Interviewer: The site combines an exposed strand edge, which needs hydrogen-bond partners, with greasy helix surfaces and a scattering of charges. How does one small protein satisfy them all? The target is 3-oxoacyl-[acyl-carrier protein] reductase from Pseudomonadota, possibly just one domain of it.

Target: MVIAALVKGLALDLAPRQITVNNIQPGPTETDMTADMAERLAASSPLQRIAQPQEIASLVSWLAGRESGYMTGSSLTIDGGLTA

Starting 86-residue minibinder: PTAREVQRAMMRATGRASEARLAELGLHAIVQPVPDLGSPNPLAFHVIVVNLDRVPPDRLPEVRADARRRLLRYIRRYRRRMRALQ

Co-folded model of the target and the binder:
């Protein structure tokens, strides 16, 4: 059972309460990793870089707000094109 | 964790008693990183976002800052655990 299926189930259960449930699938994200590791991960991404944590957090923030209220049960990939 | 364990944890977190407690603390959304249970990559993960209360625009920076902290905490903790199992 994949997380996307779990999210769809939760979204359907909570929709009558007007609560939305979505998931984000991030690519490699900047942490306290070494420069060598970061360069390798960046090279594998079409955008030639890894994400900053604030980029993922901005999508989270949008999903928590008023503008995303019609989106529920969705999986959103934000990975610099890595899995395209 | 298993998919069933993740499901049970999320159901508990969205229960009315838990929702009321989150609202008392001023929390309008649940932001939960979880491992990608179907992936052969043990470092793959998802961030589940439950929108309880449609956060108004002037409070979205707080949600963003909190999300950033949760994301970093999860990535660091999870990677430490995977290294310890080697």
């Amino acid at each position: 059972m994949v997380i996307a299926a779990l999210v769809k189930g939760l979204a359907l259960d909570l929709a009558p309460r007007q609560i939305t449930v979505n998931n984000i699938q991030p690519g490699p994200t900047e942490t306290d990793m070494t420069a060598d590791m970061a360069e390798r991960l960046a090279a594998s991404s079409p955008l030639q870089r890894i994400a900053q944590p604030q980029e993922i957090a901005s999508l989270v923030s949008w999903l928590a707000g008023r503008e995303s209220g019609y989106m529920t049960g969705s999986s959103l990939t934000i990975d610099g094109g890595l899995t395209a | 964790p298993t998919a069933r364990e993740v499901q049970r944890a999320m159901m508990r977190a969205t229960g009315r008693a838990s929702e009321a407690r989150l609202a008392e603390l001023g929390l309008h959304a649940i932001v939960q990183p979880v491992p990608d249970l179907g992936s052969p990559n043990p470092l793959a993960f998802h961030v589940i976002v439950v929108n309880l209360d449609r956060v108004p625009p002037d409070r979205l920076p707080e949600v963003r800052a909190d999300a950033r902290r949760r994301l970093l905490r999860y990535i660091r903790r999870y990677r430490r655990r995977m290294r310890a199992l080697q």

Designer: Every structure and binding effect here is a computer prediction, not a measurement. The binder's second strand pairs with target Thr20, Asn22 and Ile24. Its first helix lies against target Leu6, Leu10 and Leu14, and its second against the stretch from target Pro53 to Val60. Each candidate is compared with the parent, the best design so far.

Interviewer: What happens with P57D and L60Q, in the binder's second helix? Pro57 rests on target Arg66, and the Leu60 backbone hydrogen-bonds to target Ser61.

Designer: The candidate is inferior by the score. Asp57 forms a salt bridge with target Arg66, and Gln60 bonds to that arginine's backbone. But the binder shifts, and its Val55 loses a backbone bond to target Ala64. The new polar contacts apparently don't repay the rearrangement.

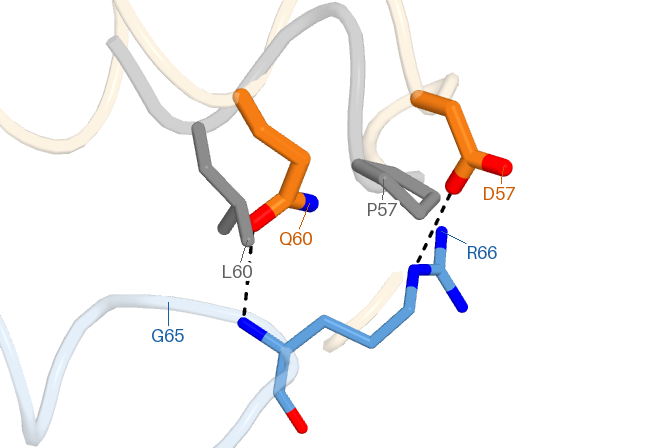
P57D and L60Q near target Gly65 and Arg66, with the old binder laid onto the new pose; old side chains are gray, new ones orange and target residues blue. Only one of the repeated predictions is pictured each time, with dashes for its possible hydrogen bonds; only those that persist from model to model count as bonds in the text.

Interviewer: How about H46F with R54L? Binder His46, on the pairing strand, touches target Ile3, Asn23 and Gln25 and hydrogen-bonds to Asn23. Arg54, in a binder loop, leans on target Arg66.

Designer: The modelled interface deteriorates sharply, and the binder has no reliable placement. Losing the histidine's hydrogen bond could be responsible, but this pair can't separate the changes.

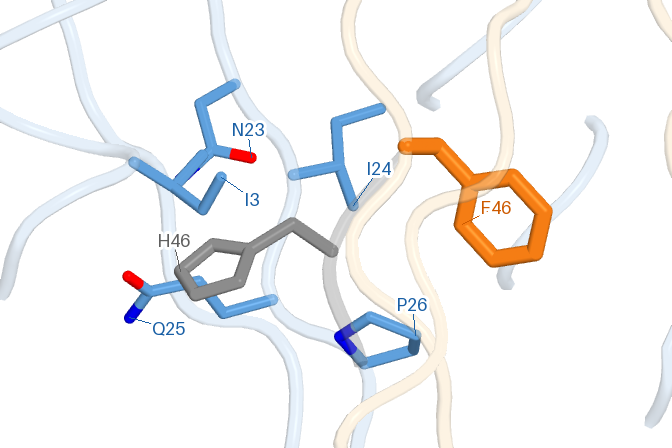
H46F beside target Ile3 and Asn23 through Pro26.

Interviewer: And V50I, where the binder's strand meets target Val21?

Designer: It is level by the score, so the parent stays. Isoleucine keeps that contact, and its extra carbon seems to add nothing.

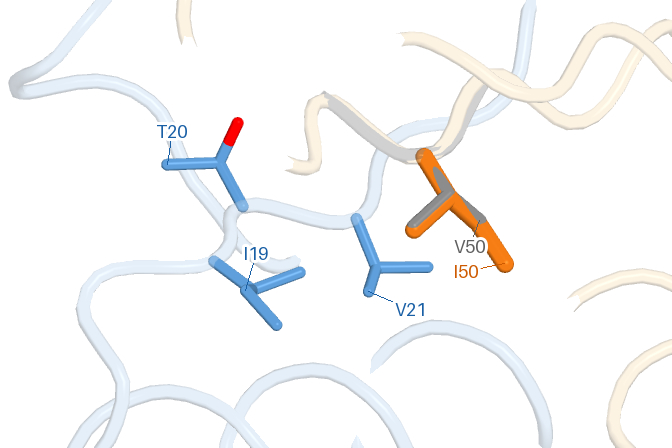
V50I beside target Ile19, Thr20 and Val21.

Interviewer: Gln7, in the binder's first helix, lies against target Leu6. What does Q7R do?

Designer: The modelled interface holds steady. Arginine also lies against that leucine, probably because both side chains offer a nonpolar stem.

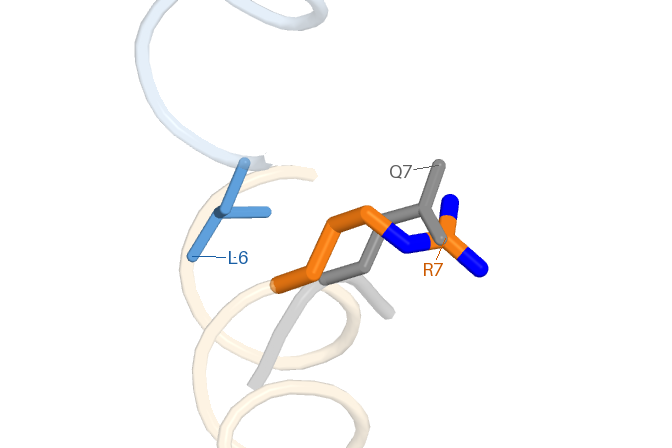
Q7R beside target Leu6.

Interviewer: What about H46F alone, replacing the ring that bonds to target Asn23?

Designer: Far inferior by the score, again with no dependable pose. So this change is damaging enough by itself. Phenylalanine offers a ring but no nitrogen for hydrogen bonding, which suggests this spot needs a polar partner.

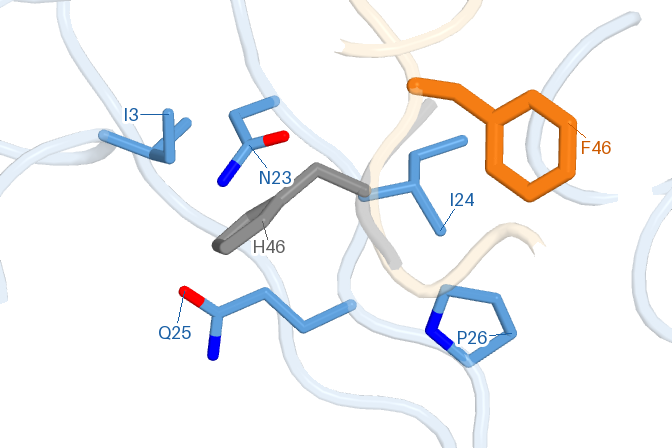
H46F with target Ile3, Asn23, Ile24, Gln25 and Pro26.

Interviewer: Take R16Q and A29D. Arg16, in the binder's first helix, grazes target Arg17, and Ala29, on its first strand, grazes target Ala64.

Designer: The modelled interface deteriorates. Neither new residue keeps a steady hold on the target. Aspartate may be unwelcome near a nonpolar alanine, but such faint contacts explain little.

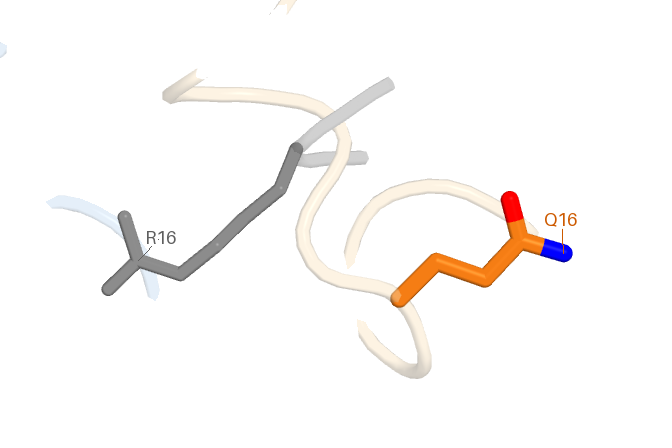
R16Q, with the old binder laid onto the new pose and no target residue near enough to draw.

Interviewer: Suppose V50I and L60Q come together, at the contacts with target Val21 and Ser61?

Designer: That candidate is inferior by the score. Ile50 still meets target Val21, while Gln60 moves against target Gly65 and Arg66, and binder Val55 lets go of target Ala64. Since V50I alone is neutral, L60Q is the likelier cause, perhaps by unsettling that corner.

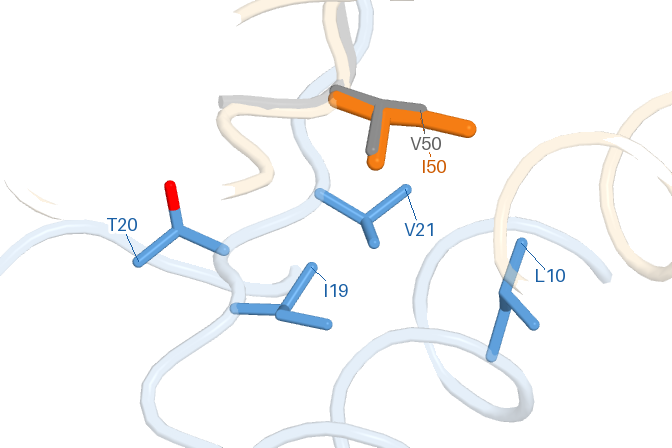
V50I with target Leu10, Ile19, Thr20 and Val21.

Interviewer: What of Q7F with A29F? The old residues touch target Leu6 and, only lightly, target Ala64.

Designer: The modelled interface improves greatly, and this becomes the parent. Phe29 packs against target Ala64, while Phe7 has no stable target contact. The binder also repositions, its helices effectively trading sides. Its Met10 now reaches target Pro53 and Ile56, and its second helix covers target Leu6 and Leu10. The bulky rings may favor this arrangement, though neither can be credited alone. The bond from binder Val55 to target Ala64 disappears here too, so it seems dispensable.

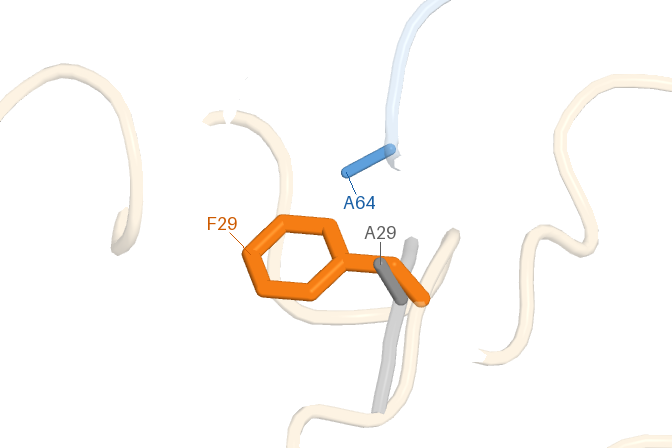
A29F beside target Ala64.

Interviewer: On that parent, how do Y74G and I75V fare? In the binder's second helix, Tyr74 covers target Leu6, Gly9 and Leu10, and Ile75 just brushes Leu6.

Designer: By the score, they tie with the parent, which stays. Both new residues only skim target Leu6, and binder Arg70 loses its salt bridge to target Asp13. The contacts don't explain why so much can go at no cost.

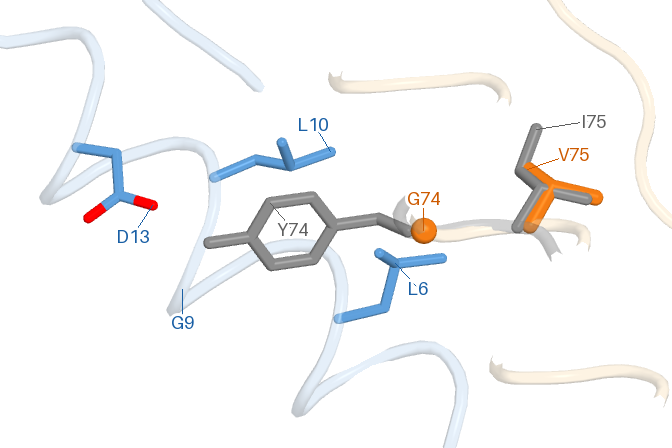
Y74G and I75V near target Leu6, Gly9, Leu10 and Asp13.

Interviewer: The binder's N-terminal Pro1 rests on target Met33. What follows from P1N?

Designer: No real difference by the score. Asparagine doesn't hold the contact, which is probably worth little at a chain end.

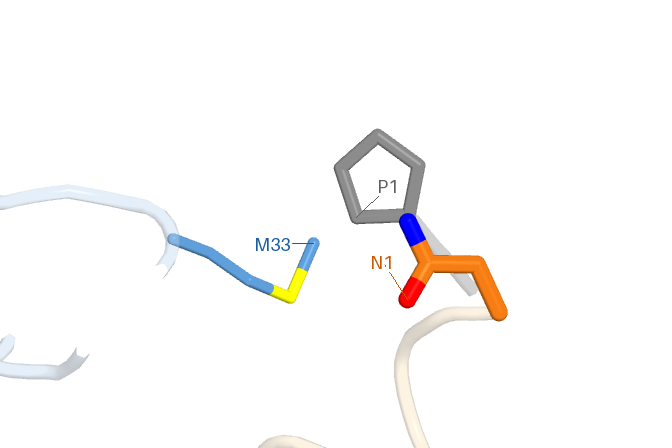
P1N near target Met33.

Interviewer: And D36E, in a binder loop that just reaches target Gln25?

Designer: The modelled interface is essentially unchanged. Glutamate has the same charge and stays just as peripheral.

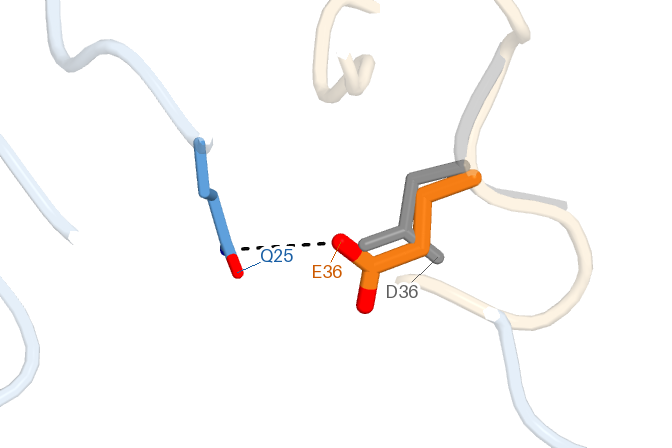
D36E near target Gln25.

Interviewer: What does I75V do alone, at the fringe of target Leu6?

Designer: It comes out even by the score. Valine brushes that leucine too, so the missing carbon apparently contributes little.

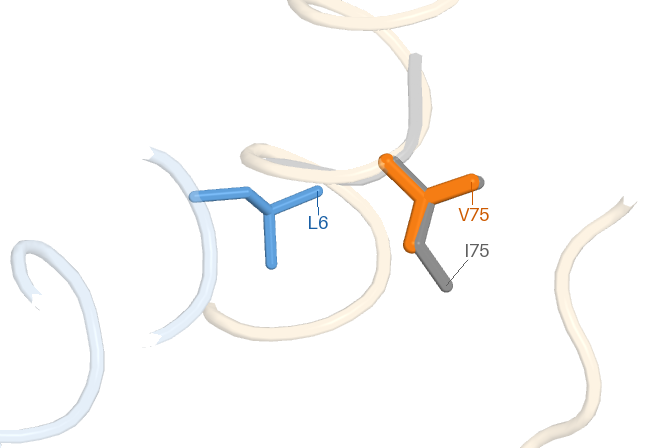
I75V near target Leu6.

Interviewer: Consider V6T with D53P. Val6, in the binder's first helix, sits on target Met33, and Asp53, in a binder loop, forms a salt bridge with target Arg66.

Designer: The modelled interface deteriorates badly. Thr6 has no lasting contact, and the new proline only grazes target Ala64. The pose shifts, and binder Met10 leaves target Pro53 and Ile56. The added hydroxyl, the lost charge pair or the stiffer loop could each contribute.

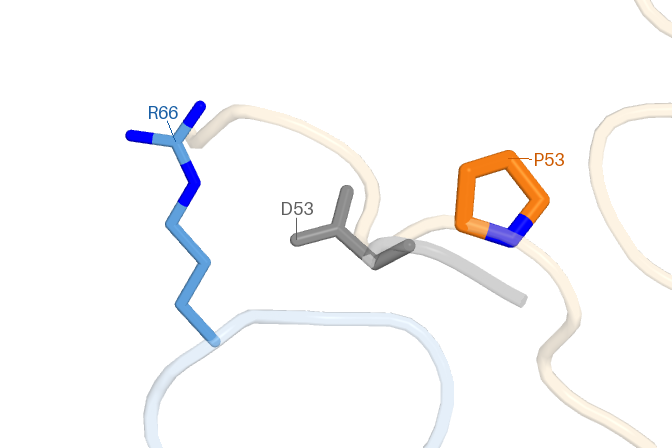
D53P near target Arg66.

Interviewer: How about R12Q and V50K? Arg12, in the binder's first helix, hardly reaches target Asp32, while Val50 packs against target Val21.

Designer: This one is much inferior by the score, and no trustworthy pose emerges. I suspect the lysine, since it brings charge where valine and isoleucine both fit, but it isn't tested alone.

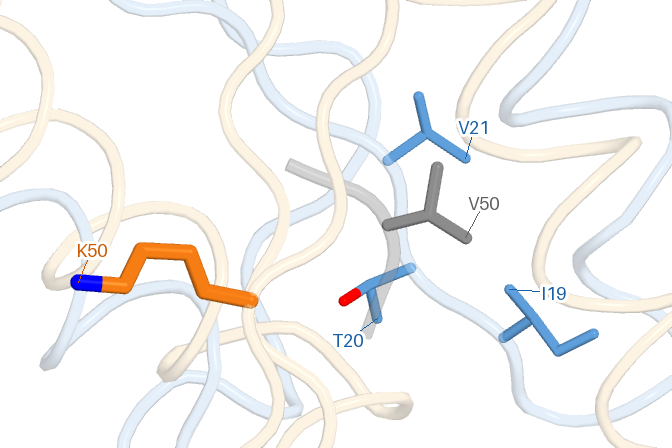
V50K near target Ile19, Thr20 and Val21, with the candidate laid onto the parent's pose.

Interviewer: Binder Met10 nestles among target Thr29, Pro53 and Ile56. What comes of M10D?

Designer: The modelled interface deteriorates severely. Aspartate finds no steady partner, the binder moves, and its Ala13 comes away from target Pro53. A short, charged side chain probably can neither fill that largely nonpolar patch nor shed its water there.

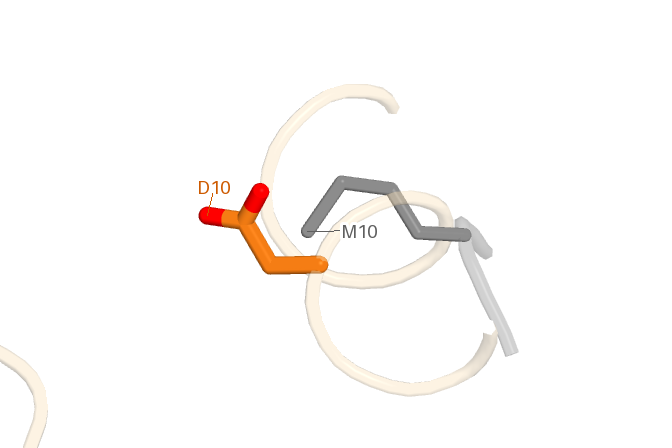
M10D, with the old binder laid onto the new pose and no target residue near enough to draw.

Interviewer: One turn along that helix, Thr14 touches target Pro53, Gln54 and Ala57. What about T14V?

Designer: It is superior by the score and becomes the parent. Val14 packs against target Thr29 and Ile56, while binder Met10 moves over to target Pro28 and Thr34, and binder Ala17 meets target Pro53. Valine has threonine's shape with a methyl in place of the hydroxyl, which likely lets the helix settle better on this greasy surface.

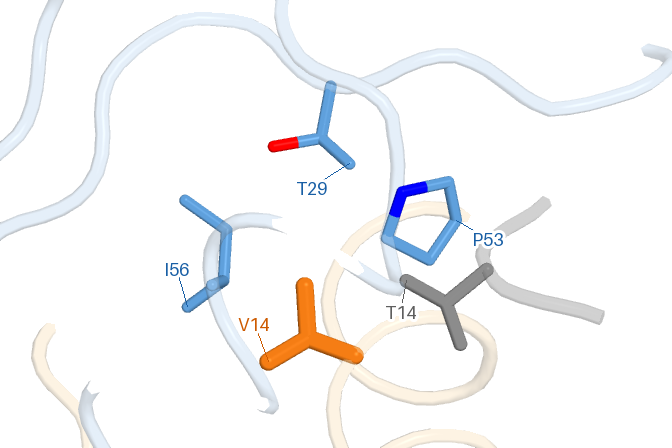
T14V with target Thr29, Pro53 and Ile56, the old binder laid onto the new pose.

Interviewer: Its neighbor Ala13 lies against target Pro53. How does A13E fare?

Designer: By the score it is far inferior. Glutamate makes no stable contact, the pose changes, and binder Met10 and Val14 lose packing. The close approach to the proline seems to leave no room for a long, charged side chain.

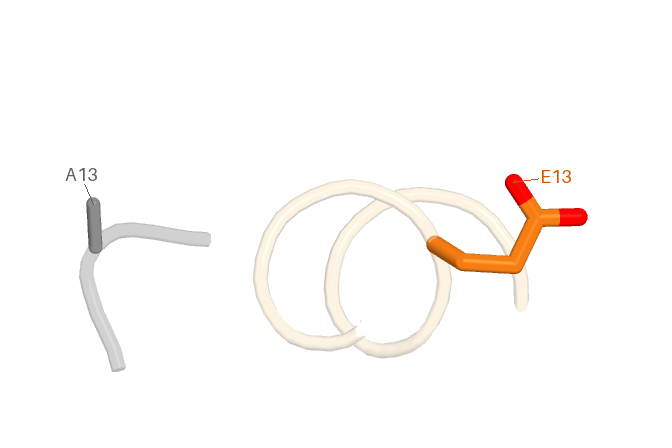
A13E, with the old binder laid onto the new pose and no target residue near enough to draw.

Interviewer: And Y74R? The binder's tyrosine covers target Leu6, Gly9 and Leu10 and hydrogen-bonds to the Gly9 backbone.

Designer: The modelled interface stays about as good. Arginine still lies across both leucines, without that hydrogen bond. Given that glycine is also tolerated, this position seems undemanding.

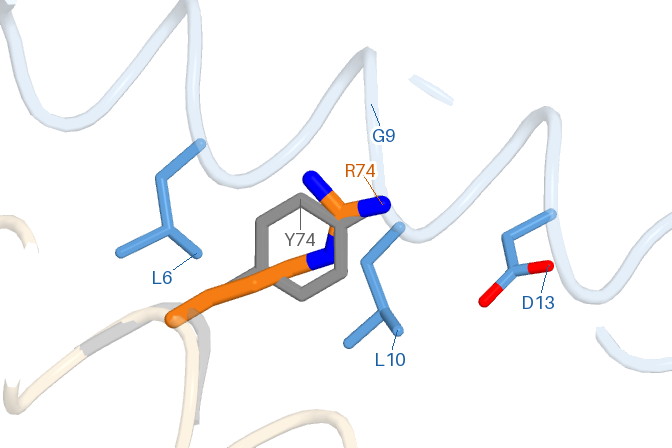
Y74R near target Leu6, Gly9, Leu10 and Asp13.

Interviewer: Which design is best overall?

Designer: The one carrying Q7F, A29F and T14V. It is far superior to the start by the score, with a confidently predicted interface. Neither new phenylalanine is among its main target contacts, so their effect may be indirect.

Final sequence: PTAREVFRAMMRAVGRASEARLAELGLHFIVQPVPDLGSPNPLAFHVIVVNLDRVPPDRLPEVRADARRRLLRYIRRYRRRMRALQ

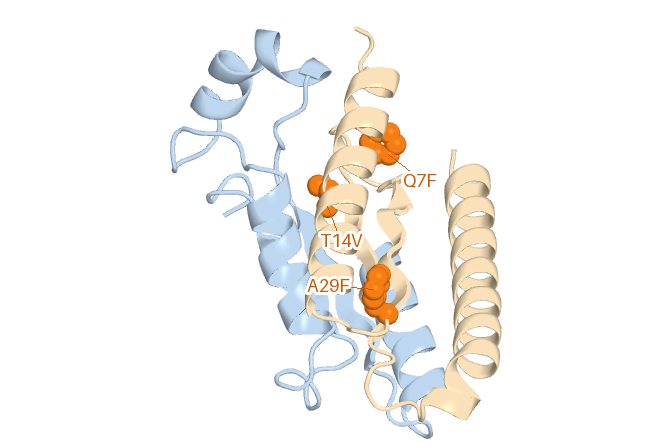
The whole final complex, with the target pale blue, the binder pale orange and side chains that differ from the start as orange spheres.

Interviewer: So what does this target want from a binder?

Designer: The predictions favor a strand that pairs through binder Val47, Val49 and Asn51 with target Ile24, Asn22 and Thr20. On that strand, they favor His46 bonding to target Asn23 and a branched hydrophobe at position 50 against target Val21. Alongside it, they favor a nonpolar helix face, with binder Met10, a small Ala13 and Val14 covering target Pro28, Thr29, Thr34, Pro53 and Ile56.

With less certainty, they support keeping the two added phenylalanines together, and retaining binder Val6 and the salt bridge from binder Asp53 to target Arg66. Binder positions 1, 36, 74 and 75 tolerate the changes tried. The predictions argue against phenylalanine at 46, acidic residues at 10 or 13, and probably lysine at 50.